# Nanobody substitutions against a C40 family peptidase

A tyrosine in one of the target's loops formed the landmark of this site, where the starting nanobody touched both its ring and its backbone. The target was a C40 family peptidase, or possibly one domain of it. All structures and binding changes described here were computed predictions, not laboratory observations.

Target: MASAIINTAKSYLNVPYVWGGTSVQGFDCSGFIQYVYGKHGVTLPRVTSDQYNAGTAISKSSLKPGDLVFFETYKPGASHVGIYLGNNQFIHASSGAGKVIISNLTSTYYTEHYIGSRRVLK

Starting nanobody: QVQLQESGGGLVQSGGSLRLSCAASRNDVKFILMGWYRQAPGNQRELVASINISGEIYYVDSVKGRFTISRDIAENTVYLQMNSLNPEDTAVYYCKGTSPSSDTEYDYWGKGTQVTVSS

The two are predicted to dock like this:
Amino acid sequence: MASAIINTAKSYLNVPYVWGGTSVQGFDCSGFIQYVYGKHGVTLPRVTSDQYNAGTAISKSSLKPGDLVFFETYKPGASHVGIYLGNNQFIHASSGAGKVIISNLTSTYYTEHYIGSRRVLK
Amino acid sequence: QVQLQESGGGLVQSGGSLRLSCAASRNDVKFILMGWYRQAPGNQRELVASINISGEIYYVDSVKGRFTISRDIAENTVYLQMNSLNPEDTAVYYCKGTSPSSDTEYDYWGKGTQVTVSS
């Protein structure tokens, strides 16, 4: 399951970031998550803060590929989300990059802004 | 190296208004997120308002309807219009900007400007 989700997520690398976006023409962060997991029969909420309550809480040290990683950005609480790929990497729709990219959890920014992770796969 | 500099702080009577400005030292660093934080003595720094490149805005509940955040993208400047001030708004106000680079982002902080609201 996780490998299939990750392969699907990677197929959307460089798809434009669009606020409110939920399709291959453009994604926002939580829309990207909802779309990718939805293609594999995993229904997730539309909004990042609700995605942060989905599944089981996972510590950073217990992350597995396919887990969701969450960050605090423009507002308090979970306001950004990505898919953990393993090797401290995650894929996400980034407003900063303007598109779907892969970033590192170990960068200063994502380390400081990290707030938690969720496992939504069985 | 970009620096953020706040201005517009000062002493004001309760019910009064102030307009804070925060300008970047360089125009070639683009900010995808800018915001205002405040810190009163003995308290944690709190996010007051933010605005991102998509125009999404956040306000903490205690300032909604009284404060307005805006930005001038061309000038790399963010503003905070503070109306109906009360003594509980007294704090050092800090500007923050987040800029993208490659596969990550960087936070930049201003040095702060004091806002004091007398009763």

Residues are numbered sequentially along each chain, without an antibody scheme. The landmark tyrosine was Y74, and the binder's CDR2 lay along it and the target's W19, K75 and P76. CDR1 touched Y74 and G96, while CDR3 reached G96, a strand carrying S103 and N104, and a helix carrying Y109 and H113. Each step substituted binder residues in the parent, the best design up to that point.

## Step 1: E56Q and D107Q

This variant was predicted to bind far worse than the parent. The binder's E56 had hydrogen-bonded to the target's W19 and touched Y74. Its D107 had rested against Y109 and hydrogen-bonded to H113, close to the like-charged E112. Glutamine removed both charges, and any relief near E112 apparently failed to compensate. The variant could not be placed reliably, so its contacts were unknown.

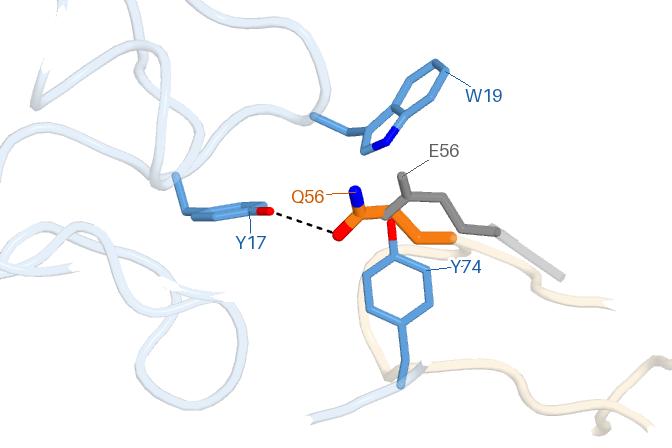
E56Q near the target's W19 and Y74, with the old side chain gray, the new one orange and target residues blue. In every panel, a dashed line is a polar contact in that particular model; the text goes by what most predictions agree on, which may be fewer bonds.

## Step 2: N52Y and E56D

The predicted effect was strongly negative. In CDR2, N52 had only grazed the target's Y74, and tyrosine added considerable bulk there. Aspartate kept the charge of E56 but, being shorter, may have fallen short of W19. With no dependable pose, the cause stayed open.

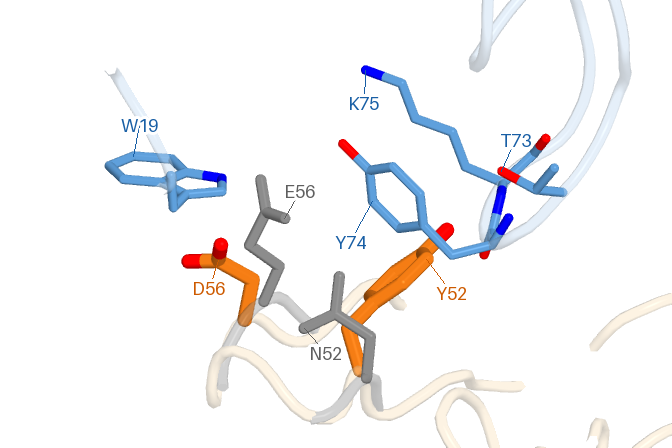
N52Y and E56D laid onto the parent's pose, near the target's W19 and Y74.

## Step 3: I32M and T104N

A much weaker binder was expected from this pair. I32 in CDR1 had leaned on the target's G96, and T104 in CDR3 had hydrogen-bonded to its S107. Both substitutions removed a branch next to the backbone, which may have loosened the loops, but the modelled complex was too uncertain to tell.

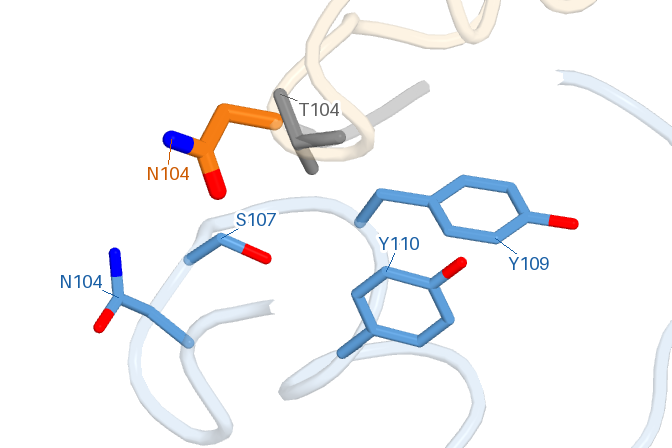
The binder's T104N near the target's S107 and Y109.

## Step 4: I32L

This substitution alone was predicted to make binding far worse. Leucine matches isoleucine in size and hydrophobicity, yet no trustworthy pose replaced the one in which I32 met the target's G96. Glycine offers only backbone to rest against, so shape probably mattered more here than greasiness.

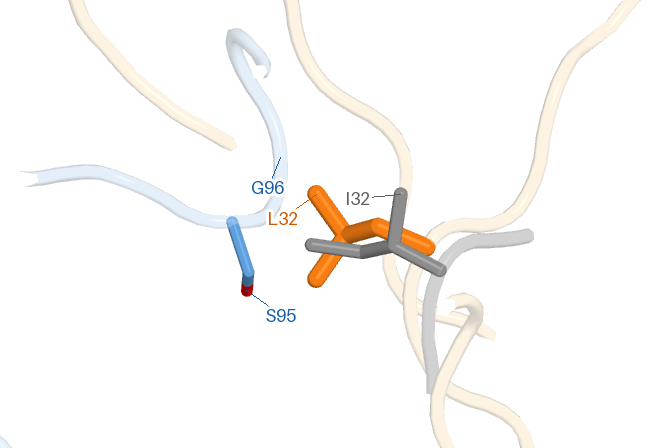
I32L beside the target's S95 and G96.

## Step 5: E56D and E105Y

The variant was expected to be a weaker binder. E105 in CDR3 had lain against the target's Y109 and hydrogen-bonded to it. Tyrosine put a rigid ring in place of that flexible acid, while E56D again shortened the partner of W19. The binding geometry was unresolved, and either change could have been responsible.

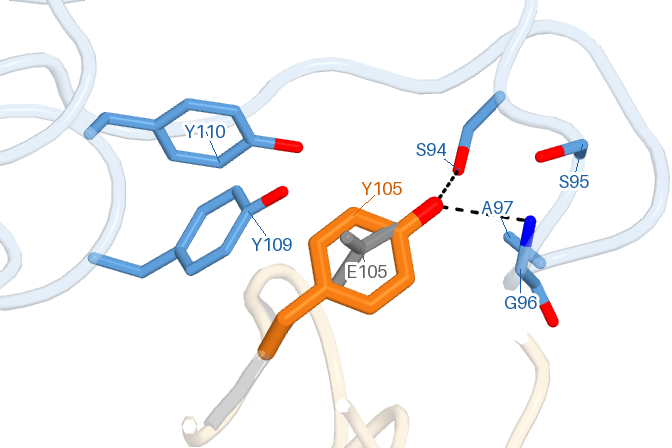
E105Y near the target's G96, Y109 and Y110.

## Step 6: N52F and S101R

The predicted effect was positive, and this variant became the parent. Where N52 had scarcely reached the target's Y74, F52 pressed against both Y74 and W19. Elsewhere, the binder's S54 lost contact with W19, and E56 with Y74. Position 101 in CDR3 made no lasting contact as serine or arginine. A phenyl ring meeting two aromatic side chains was therefore the likelier explanation, although the substitutions were not separated.

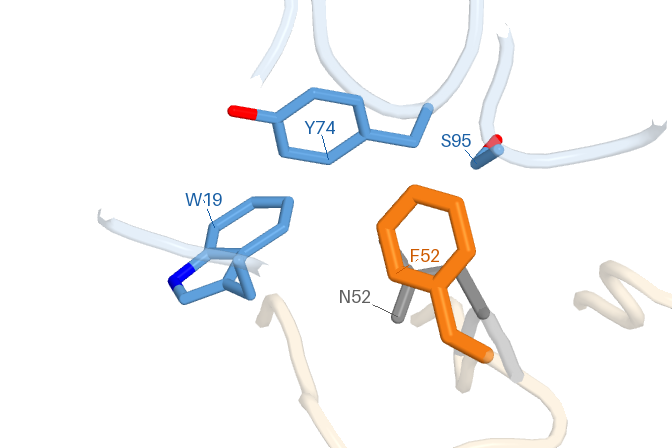
N52F with the target's W19, Y74 and S95.

## Step 7: F52L and E105S

Predicted binding became much worse. Leucine lacked the flat face that F52 had presented to the target's W19 and Y74, and serine was probably too short to replace E105 against Y109. These remained inferences, since the variant had no reliable placement.

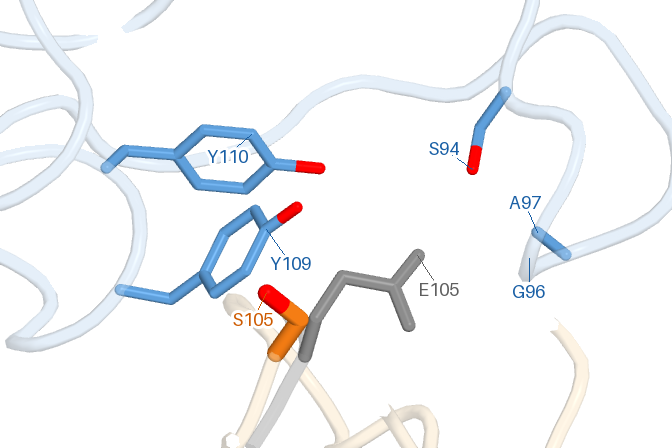
E105S laid onto the parent's pose, near the target's Y109 and Y110.

## Step 8: I32P and Y58F

This pair was predicted to bind better and was carried forward. P32 kept the contact with the target's G96 and may have stiffened CDR1. In CDR2, F58 retained the tyrosine's contacts with K75 and P76 and added Y74, which the binder's S50 now also nestled against. Losing the hydroxyl may have let CDR2 sit closer, but neither substitution could claim the gain alone.

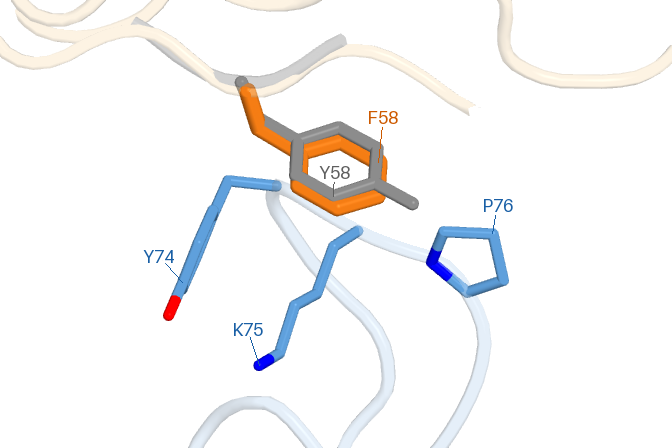
Y58F alongside the target's Y74, K75 and P76.

## Step 9: F52D and P100T

The result was expected to be a far weaker binder. F52 had by now been touching the target's S95 as well as W19 and Y74, and aspartate brought a small, charged group to this largely aromatic patch. Threonine removed the rigid CDR3 proline that had rested on G96. No credible pose emerged to distinguish these possible costs.

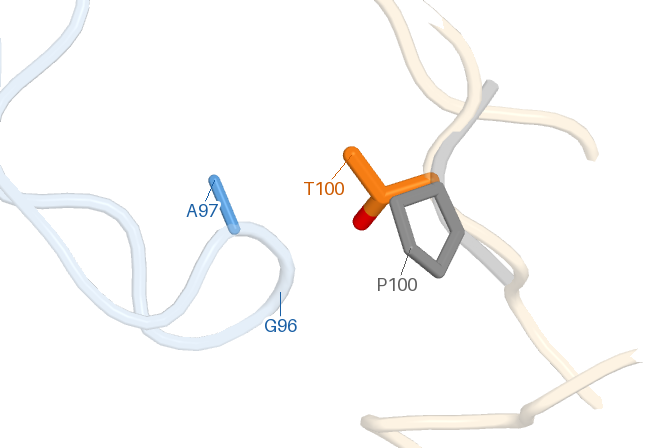
P100T near the target's G96 and A97.

## Step 10: L33I and S50E

These substitutions had a large negative predicted effect. The binder's L33 and S50 had both touched the target's Y74, and S50 had hydrogen-bonded to its backbone. A long, charged glutamate may not have fitted the serine's space, and isoleucine shifted a branch beside the same tyrosine. The new contacts could not be established.

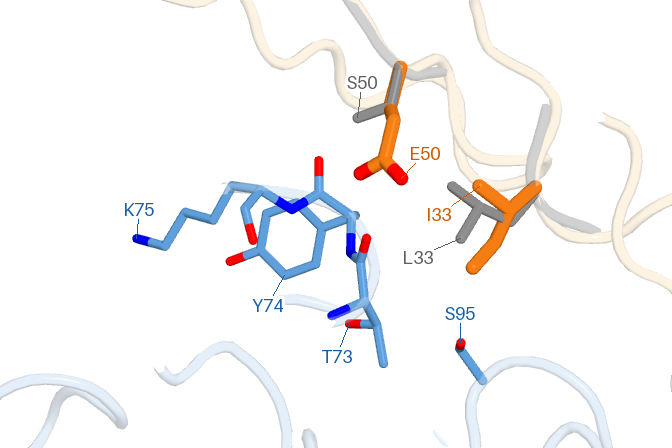
L33I and S50E laid onto the parent's pose, around the target's Y74.

## Step 11: E56Q and F58Q

The variant was predicted to bind far worse. E56 had lain against the target's W19, and F58 had spanned Y74, K75 and P76. A polar, flexible glutamine seemed a poor replacement for that ring, but the pose was uncertain, and E56Q had also been part of the loss in step 1.

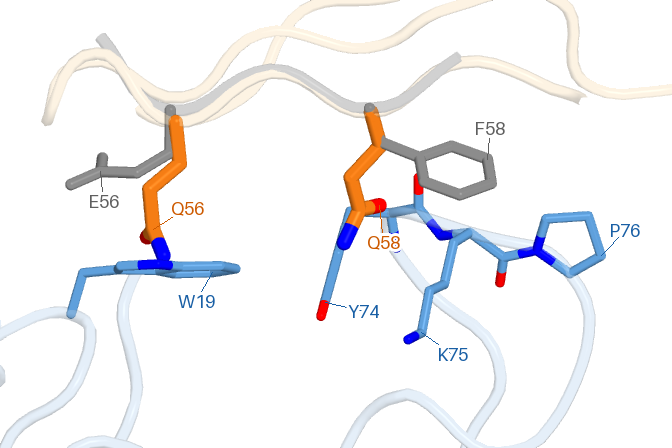
F58Q and E56Q laid onto the parent's pose, near the target's W19, Y74, K75 and P76.

## Step 12: F52I

On its own, this substitution was expected to give a much weaker binder. I52 still touched the target's Y74 but lost W19 and S95. Farther away, the binder's D103 lost its hydrogen bond to the target's N104. Hydrophobicity alone seemed insufficient, and the phenyl ring's breadth probably let it bridge the patch.

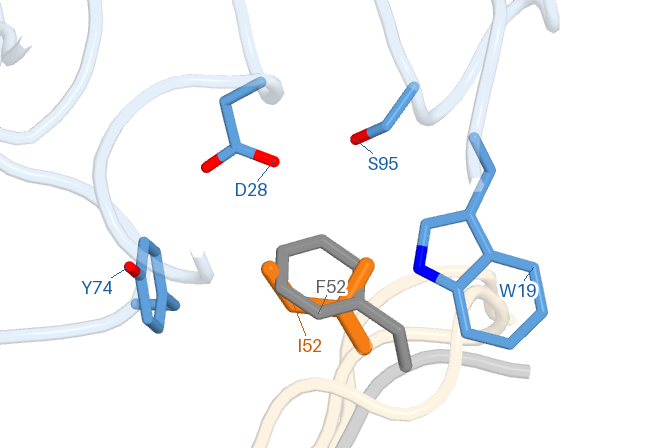
F52I with the target's W19, Y74 and S95.

## Step 13: P32H

Binding was predicted to be better, and the variant became the parent. H32 kept proline's contact with the target's G96 and extended to S95. Its flat, polar ring may have suited this serine and the exposed loop backbone better than an aliphatic side chain did.

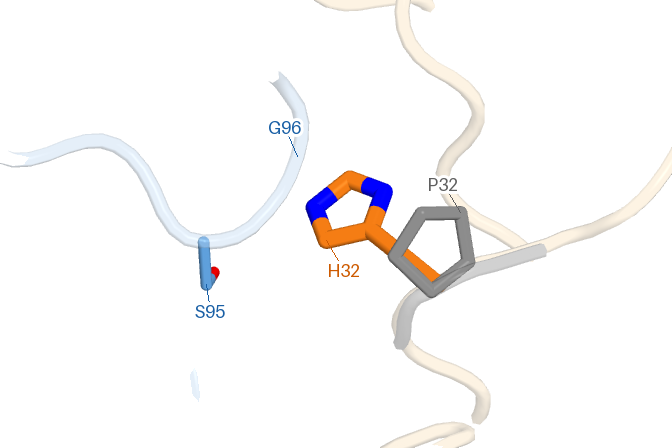
P32H beside the target's S95 and G96.

## Step 14: L33M and D103N

The predicted effect was negative. M33 still touched the target's Y74, and the binder's N103 kept the backbone hydrogen bond to the target's S103. The contacts did not explain the decline, though methionine's flexibility or the lost charge could have contributed.

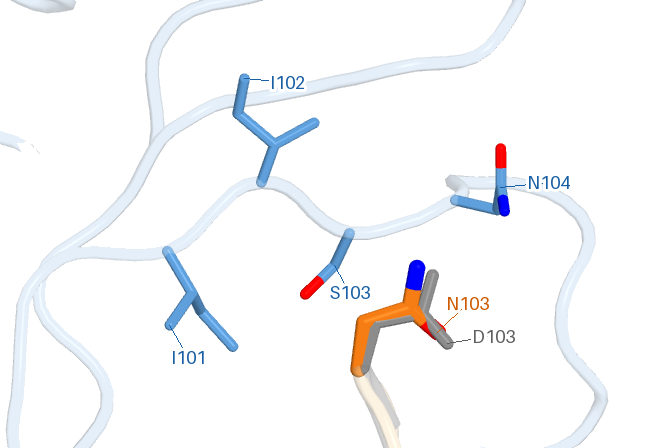
The binder's D103N beside the target's S103 and N104.

## Step 15: D103S and D107H

This variant was expected to be a far weaker binder, and its position on the target was unclear. The binder's D103 had bonded to the target's S103 through backbone, which serine could in principle also do. Histidine removed the like charge near E112, but also the carboxylate that had hydrogen-bonded to H113, perhaps the greater loss.

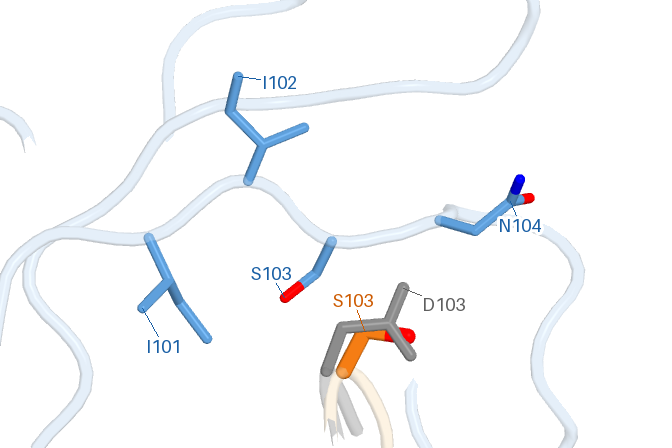
The binder's D103S laid onto the parent's pose, near the target's S103 and N104.

## Step 16: E56L and E105W

The pair was predicted to bind far worse. L56 still touched the target's W19. W105 kept Y109, added S95, G96 and Y110, and hydrogen-bonded to Y110, while the binder's S50 lost its close fit against Y74. The added contacts did not explain the outcome. The bulky indole may have shifted the binder, or the lost charges may have mattered.

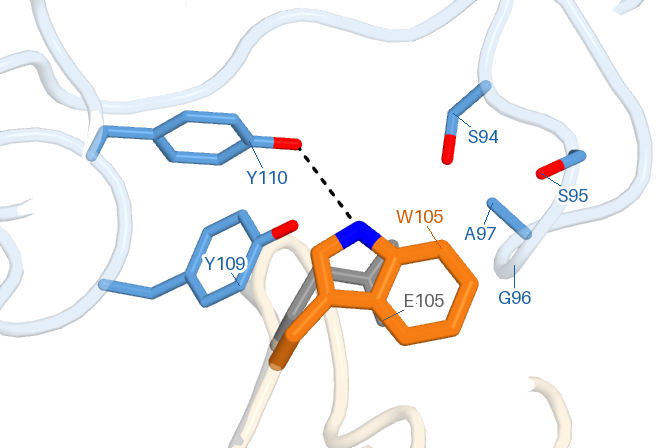
E105W among the target's S95, G96, Y109 and Y110.

## The resulting design

The best design came from step 13 and carried I32H, N52F, Y58F and S101R. It was predicted to bind far better than the starting nanobody, with a confidently modelled interface.

Final nanobody: QVQLQESGGGLVQSGGSLRLSCAASRNDVKFHLMGWYRQAPGNQRELVASIFISGEIFYVDSVKGRFTISRDIAENTVYLQMNSLNPEDTAVYYCKGTSPRSDTEYDYWGKGTQVTVSS

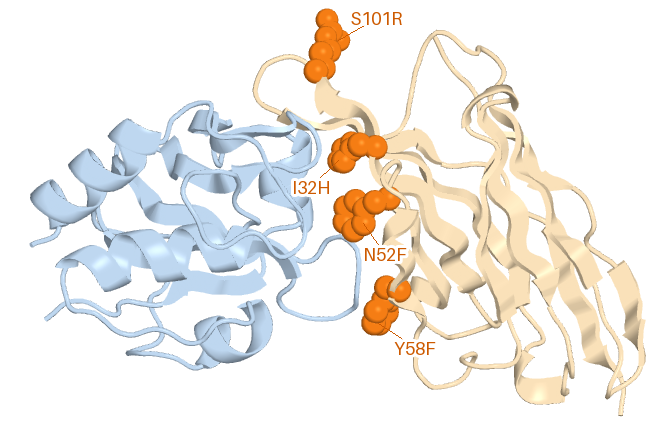
The whole final complex, with the target pale blue, the binder pale orange and side chains that differ from the start as orange spheres.

## What the predictions favored at this site

The predictions favored enclosing the target's Y74 with the binder's L33, a small hydrogen-bonding S50, and phenyl rings at 52 and 58. F52 bridged to W19 and S95, while F58 covered K75 and P76, assisted by framework residues L47 and V60. Against the target's S95 and G96, histidine was the preferred residue at binder position 32, with P100 also meeting G96.

In CDR3, the favored design kept T98, E105 and D107 against the target's Y109, with hydrogen bonds from D103 to the target's S103, T104 to S107, and D107 to H113. Every variant that replaced the binder's E56, D103, E105 or D107 was predicted to bind worse, although each carried two substitutions, so keeping these acids was prudent rather than proven necessary.

The clearest things to avoid were isoleucine at 52 and leucine at 32, each strongly disfavored on its own. The predictions also cautioned against adding bulk merely to gain contacts, or giving up the H113 hydrogen bond to remove a nearby like charge.